Shaping a minibinder against tyrosyl-tRNA synthetase

The starting design is a three-helix minibinder lying along a helical stretch of a tyrosyl-tRNA synthetase from Pseudomonadota and reaching onto nearby strands and loops. Every structure and binding effect here is computed, and none is measured.

Target: MKILLAKEIIARFHTEADADAAEQEFINRFQKGAMPEEMPEFTFEAGIAITNLLKDAGLVNSTSDAMRMIRQGAVKQDGEKVEDTKLVPAAGTAVYQVGKRKFARVTIS

Starting binder: SAAAQEALLRFLQRMLREYIEAGAPDREINNLYKAALSFLRERGDEDAVRRLREFMERDYDSQ

Predicted starting complex, target first:
């Protein structure tokens, strides 16, 4: 399977959309970044454990769920898999992901 | 029209399918999905919104 860059994919659809004004409008707005994109943002004090961070950021329903997701390889910090259920993240800002669709930007201060 | 609404939904589904099959990052797939949902909602096509959500549940979430 060939991996395509997102920009290459959208460019192909530009030529397919010439005959339909709604399709053209969507493509133009999406490429210009005019469609809203937002991710919940949270700030926690240093020392919070990863399982509590994930729960308090709304990414899981409980710390037990957080542990299960980490063990399943479903948790990422800035795109890197989190493997330690006892991780205490360092100060700074990172994007956390649980599964395919849940994201939050978290700042540890 | 109903035919134009169906064509738009099919177009959005094809774009999302291409992103998914190409292995685009999850964040980019979700950005496209949210943009597509927003666009359909602006046009008042709630049936298409529901159908796009079901498409993602079937073709993305289940992988």

The binder's first two helices gather L12, M15, L32, A35, A36 and F39 around target F26. Binder D26, N30, Y60 and D61 meet the target around Q97, K100 and R101. Each trial makes several swaps in the current lead, the best design so far, and is compared with it.

The first trial makes Y33F, A36V, E42R and R43E. The original residues respectively pack on target R101, pack on F26, form a salt bridge with R29 and graze A22. Is the binder predicted to bind better? No, worse, and the start remains the lead. No reliable pose emerges. Arginine facing target R29, or valine crowding F26, could be responsible.

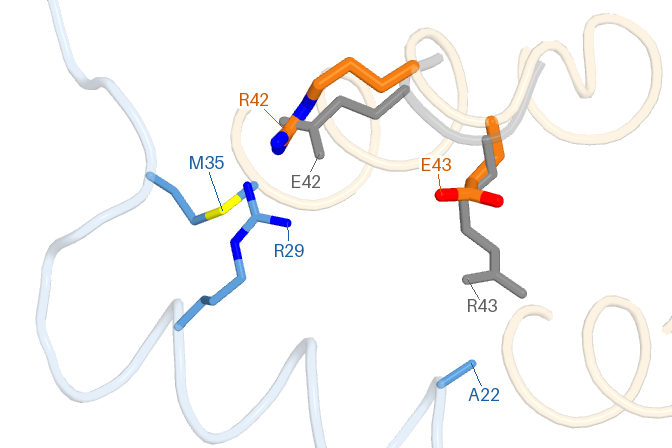
E42R and R43E, laid onto the earlier pose near target A22, R29 and M35, with old side chains gray, new ones orange and target residues blue. Here and below, any dashes link polar atoms that lie close in one sampled model; the discussion ignores those that don't recur across predictions.

Next come Y19R, A22E and R27E. Binder Y19 touches target A6 and I9, and binder A22 touches target L4. R27 pairs with target E37 and rests on F103, close to the like-charged R105. Is this a predicted gain, loss or wash? A wash, so the lead stays. Binder E27 still rests on target F103, while R19 and E22 find no steady partner and the first helix leaves target F13. The lost contacts appear dispensable.

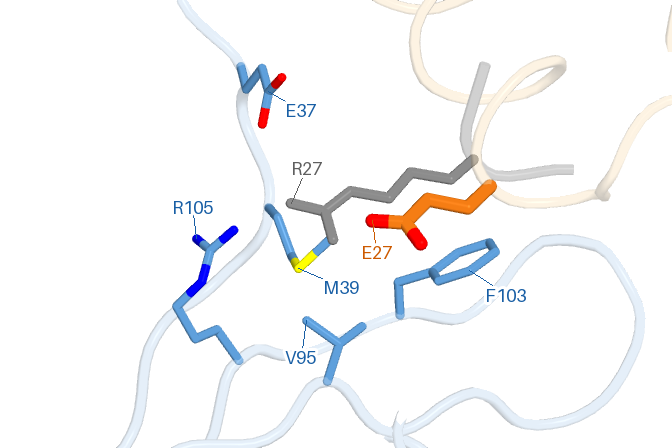
R27E beside target E37, M39, V95, F103 and R105.

Now take A7M, R27L and N30E. A7 grazes target E23, R27 lies between target E37 and R105, and N30 hydrogen-bonds to the backbone of target K100 and touches R101. Is predicted binding worse than the lead's? No, it is far better, and this becomes the current lead. M7 packs on target E16 and A19, L27 on target M39 and F103, and E30 touches F103 and forms a salt bridge with R101. Leucine plausibly suits that greasy patch better than either charge tried, and glutamate complements arginine, but the credit is shared.

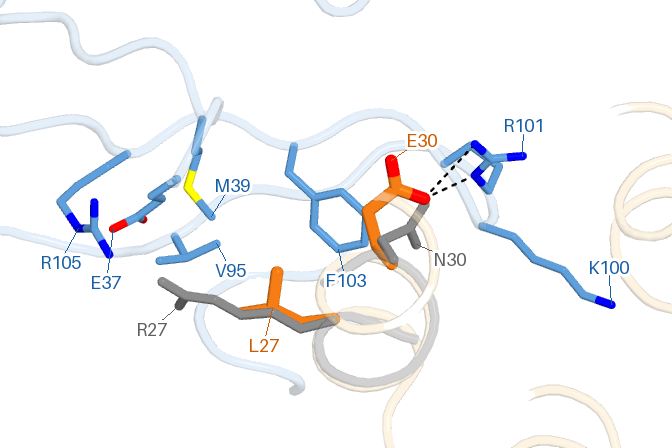
R27L and N30E among target E37, M39, K100, R101, F103 and R105.

The next swaps are S1K, E42R and R43K. S1 and R43 only brush target T15 and A22, while E42 pairs with target R29. Which way do they push predicted binding? Downward, so they are dropped. K43 gains a salt bridge to target E25, but R42 puts positive charge beside target R29. Trading attraction for repulsion is the likely cost.

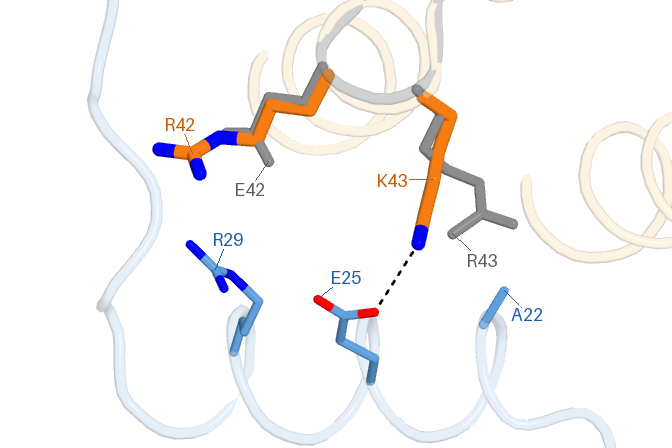
E42R and R43K near target A22, E25 and R29, with the old binder laid onto the new pose.

Consider A24K, N31Q, K34S and S38A. A24 has no steady contact, N31 grazes target F30, K34 grazes target E38 and R101, and S38 grazes target M35 and P36. Is the set harmful or helpful to the modelled complex? Helpful, and it joins the lead. A38 packs on target P36, and binder R41 gains a salt bridge with target E38. K24 and S34 make no steady contact, and Q31 still only grazes. Alanine may suit the nonpolar proline ring, and removing lysine near target R101 may also help.

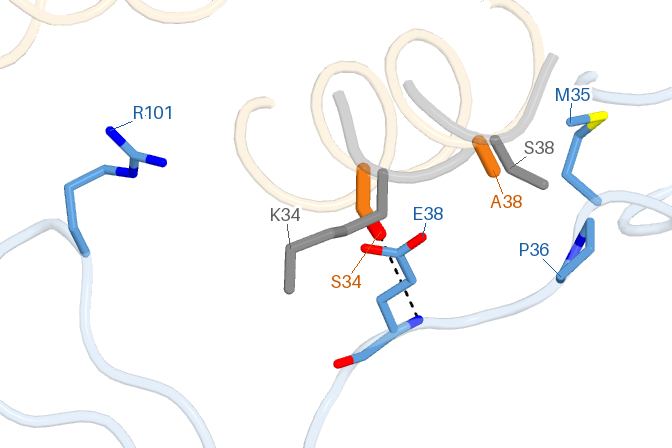
S38A and K34S near target M35, P36, E38 and R101.

Another trial combines L8D, A36K, E42Q and Y60K. The outgoing residues respectively meet target A22 and E23, F26, R29, and K100 and R101. Does computed binding improve? No, it is far worse, and the lead holds. With no dependable pose, the cause is inferred: aspartate would face the acidic target E23, and the lysines would meet an aromatic ring and a positive loop.

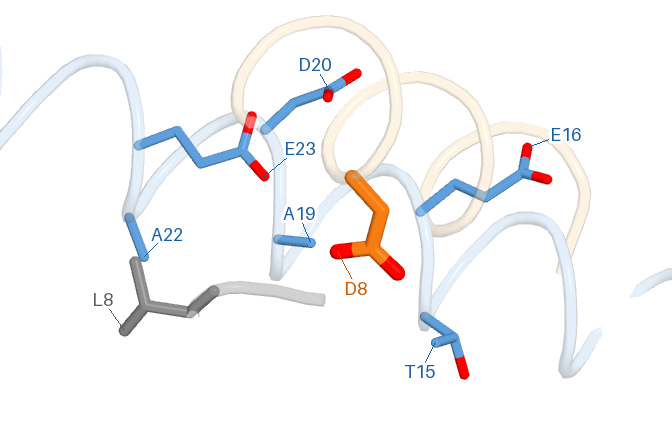
L8D, laid onto the earlier pose near target A19, D20, A22 and E23.

Then come L8K, L12D and R41K. L8 rests on target A22 and E23, L12 on target F26, and R41 pairs with target E38. Does the prediction show a gain, loss or wash? A large loss, and nothing carries forward. The binder finds no convincing pose. R41K preserves its charge, so suspicion falls on charging the leucine sites, since burying a charge means stripping away its water.

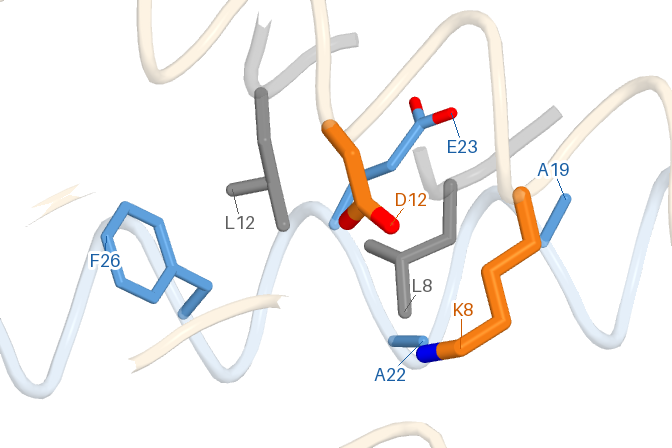
L8K and L12D, laid onto the earlier pose near target A19, A22, E23 and F26.

Try A3V, L32W, F39T and Y60A. A3 brushes target T15, L32 packs on target F26 and F30, F39 spans target A22, E25, F26 and M35, and Y60 holds target K100 and R101. Is this expected to bind worse than the lead? Yes, far worse, and it is set aside. The pose shifts. V3 packs on target T15 and W32 keeps both rings, but T39 meets only target F26 and R29, and A60 loses touch. Losing the large aromatics probably matters, though tryptophan's bulk may contribute.

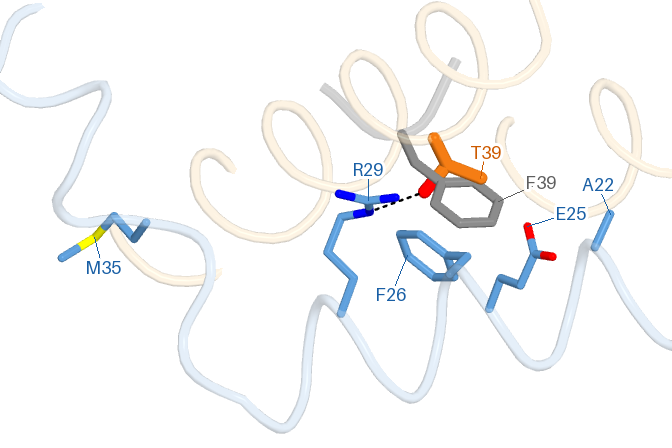
F39T near target A22, E25, F26, R29 and M35.

In F39M, R41Y and R43Q, the swaps replace that broadly packed phenylalanine, the partner of target E38, and an arginine grazing target A22. In which direction does predicted binding move? Sharply downward, leaving the lead in place. Binder M39 keeps target E25 and F26 but loses A22 and M35, while Y41 and Q43 make no steady contact. Reduced packing and the missing salt bridge may both count.

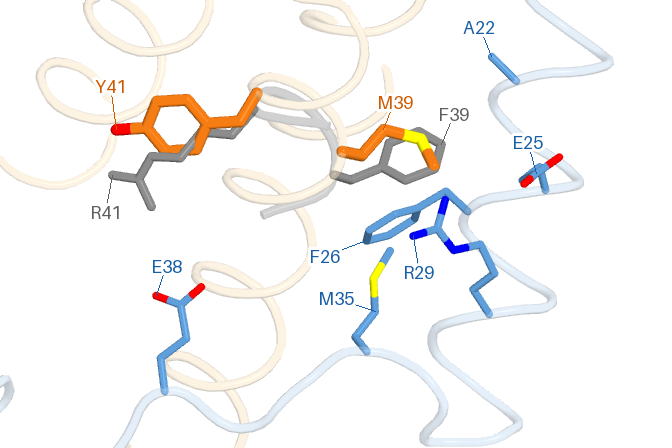
F39M and R41Y near target A22, E25, F26, M35 and E38.

Now come D26S, A36G and D61P. D26 hydrogen-bonds to target Q97 and touches K100, A36 packs on target F26, and D61 pairs with target R101. Are these predicted to harm or help? They harm, and are discarded. S26 keeps the old contacts, G36 scarcely reaches target F26, and P61 exchanges the salt bridge for a backbone hydrogen bond to target K100. Less packing and less negative charge by this positive loop could explain it.

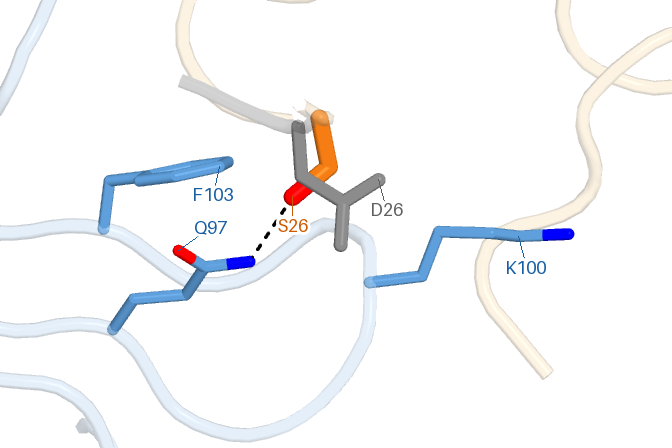
D26S beside target Q97, K100 and F103.

L8M, L12N and L32V alter the leucines resting on target A22 and E23, on F26, and on F26 and F30. Is the modelled binding better? No, far worse, so the leucines stay. No trustworthy pose forms. Polar asparagine and shorter valine would probably cover the target's rings poorly.

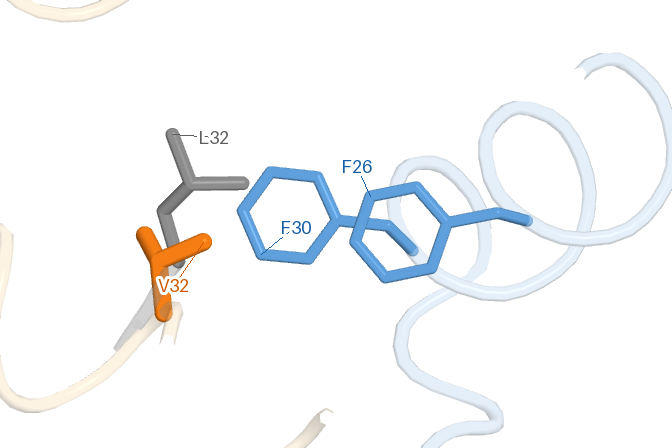
L32V, laid onto the earlier pose beside target F26 and F30.

Next are S1Q, F11H and Q63Y. The end residues graze target T15 and K100, while F11 packs on target E23 and I27. Is the computed result a gain, loss or wash? A loss, and the lead is unchanged. Neither new end makes steady contact. H11 packs on target A19 and E23 and hydrogen-bonds to D20, but leaves I27. The new bond may not repay the lost hydrophobic contact.

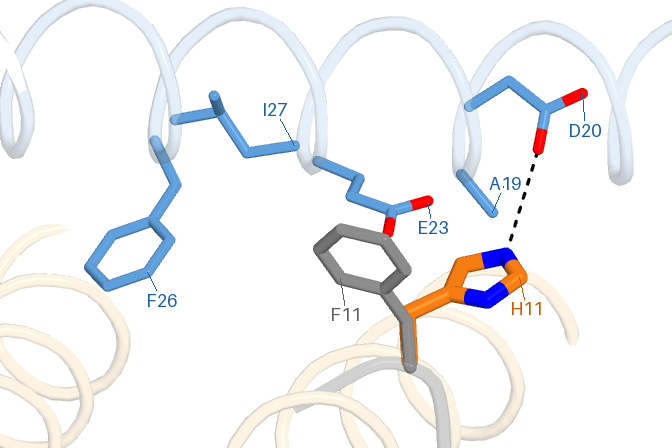
F11H near target A19, D20, E23, F26 and I27.

With M7L, L8T and L32Q, the outgoing residues touch target E16 and A19, A22 and E23, and F26 and F30, respectively. Does predicted binding fall below the lead's? Yes, so these are not kept. L7 preserves its contacts, but T8 merely grazes the target, and Q32 leaves the rings to hydrogen-bond with target Q31. Again, polar contact seems a poor substitute for nonpolar packing.

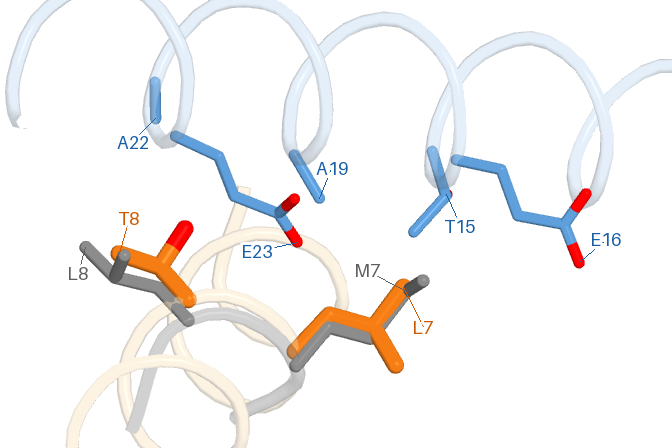
M7L and L8T near target E16, A19, A22 and E23.

Take Y33F, A35G and Y60H. Y33 packs on target R101, A35 nestles against target F26, F30 and M35, and Y60 packs on target K100 and R101, with a backbone hydrogen bond to K100. Where do they push computed binding? Downward, and the lead stands. F33 retains its contact, whereas G35 and H60 only brush the target, making those two the likelier causes.

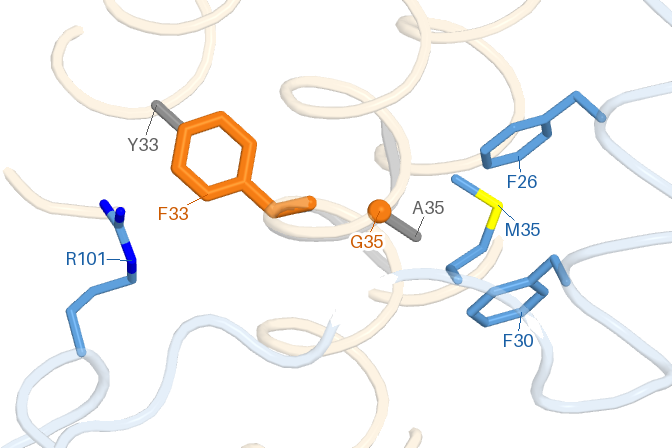
A35G and Y33F near target F26, F30, M35 and R101.

A22G, P25S and D59E change binder residues with no steady target contact. Are they harmful or helpful in the prediction? Helpful, and all enter the lead. The new residues make no steady contact either, so the interface does not explain the gain. Glycine and serine might let the binder's loop settle differently.

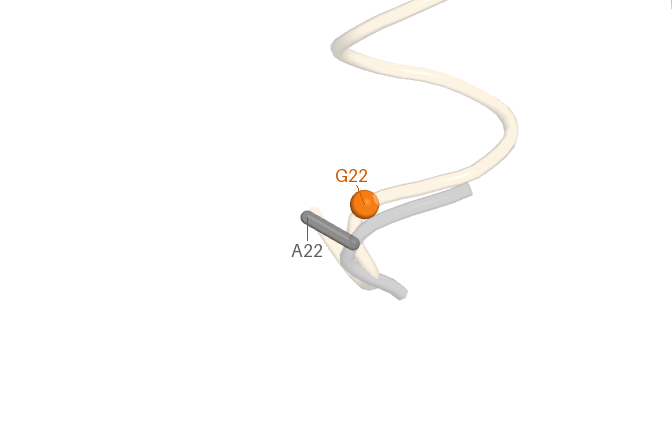
A22G, with no target residue close enough to draw.

A4M, A35K and F39K replace an alanine skimming target T15, D18 and A19, and two residues packed on target F26 and M35. Is the binder expected to bind better? No, far worse, and the swaps are dropped. No credible pose remains, probably because long, charged lysines fit badly into the hydrophobic centre.

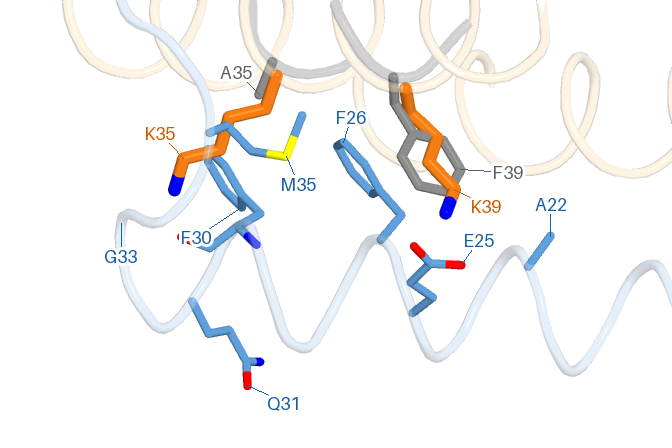
F39K and A35K, laid onto the earlier pose near target F26, F30 and M35.

The best design carries A7M, A22G, A24K, P25S, R27L, N30E, N31Q, K34S, S38A and D59E. It is predicted to bind far better than the start, with a confidently modelled interface.

Final binder: SAAAQEMLLRFLQRMLREYIEGGKSDLEIEQLYSAALAFLRERGDEDAVRRLREFMEREYDSQ

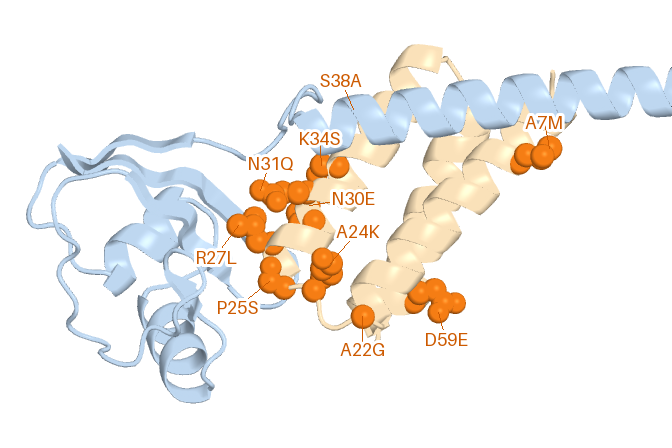
The whole final complex, with the target pale blue, the binder pale orange and side chains that differ from the start as orange spheres.

The predictions favor nonpolar cover for the target's helical face, especially F26 and F30: leucines at binder positions 8, 12 and 32, phenylalanines at 11 and 39, and alanines at 35 and 36. Around this, they favor binder M7 on target E16 and A19, L27 on target F103, A38 on target P36, and Y60 against target K100 and R101. At the rim they favor opposite charges, with binder E30 and D61 facing target R101, E42 facing target R29, and R41 facing target E38. Because swaps came in groups, each preference is an inference. The predictions weigh against charged or polar side chains in the hydrophobic centre, glycine in place of its alanines, and positive charge opposite target R29.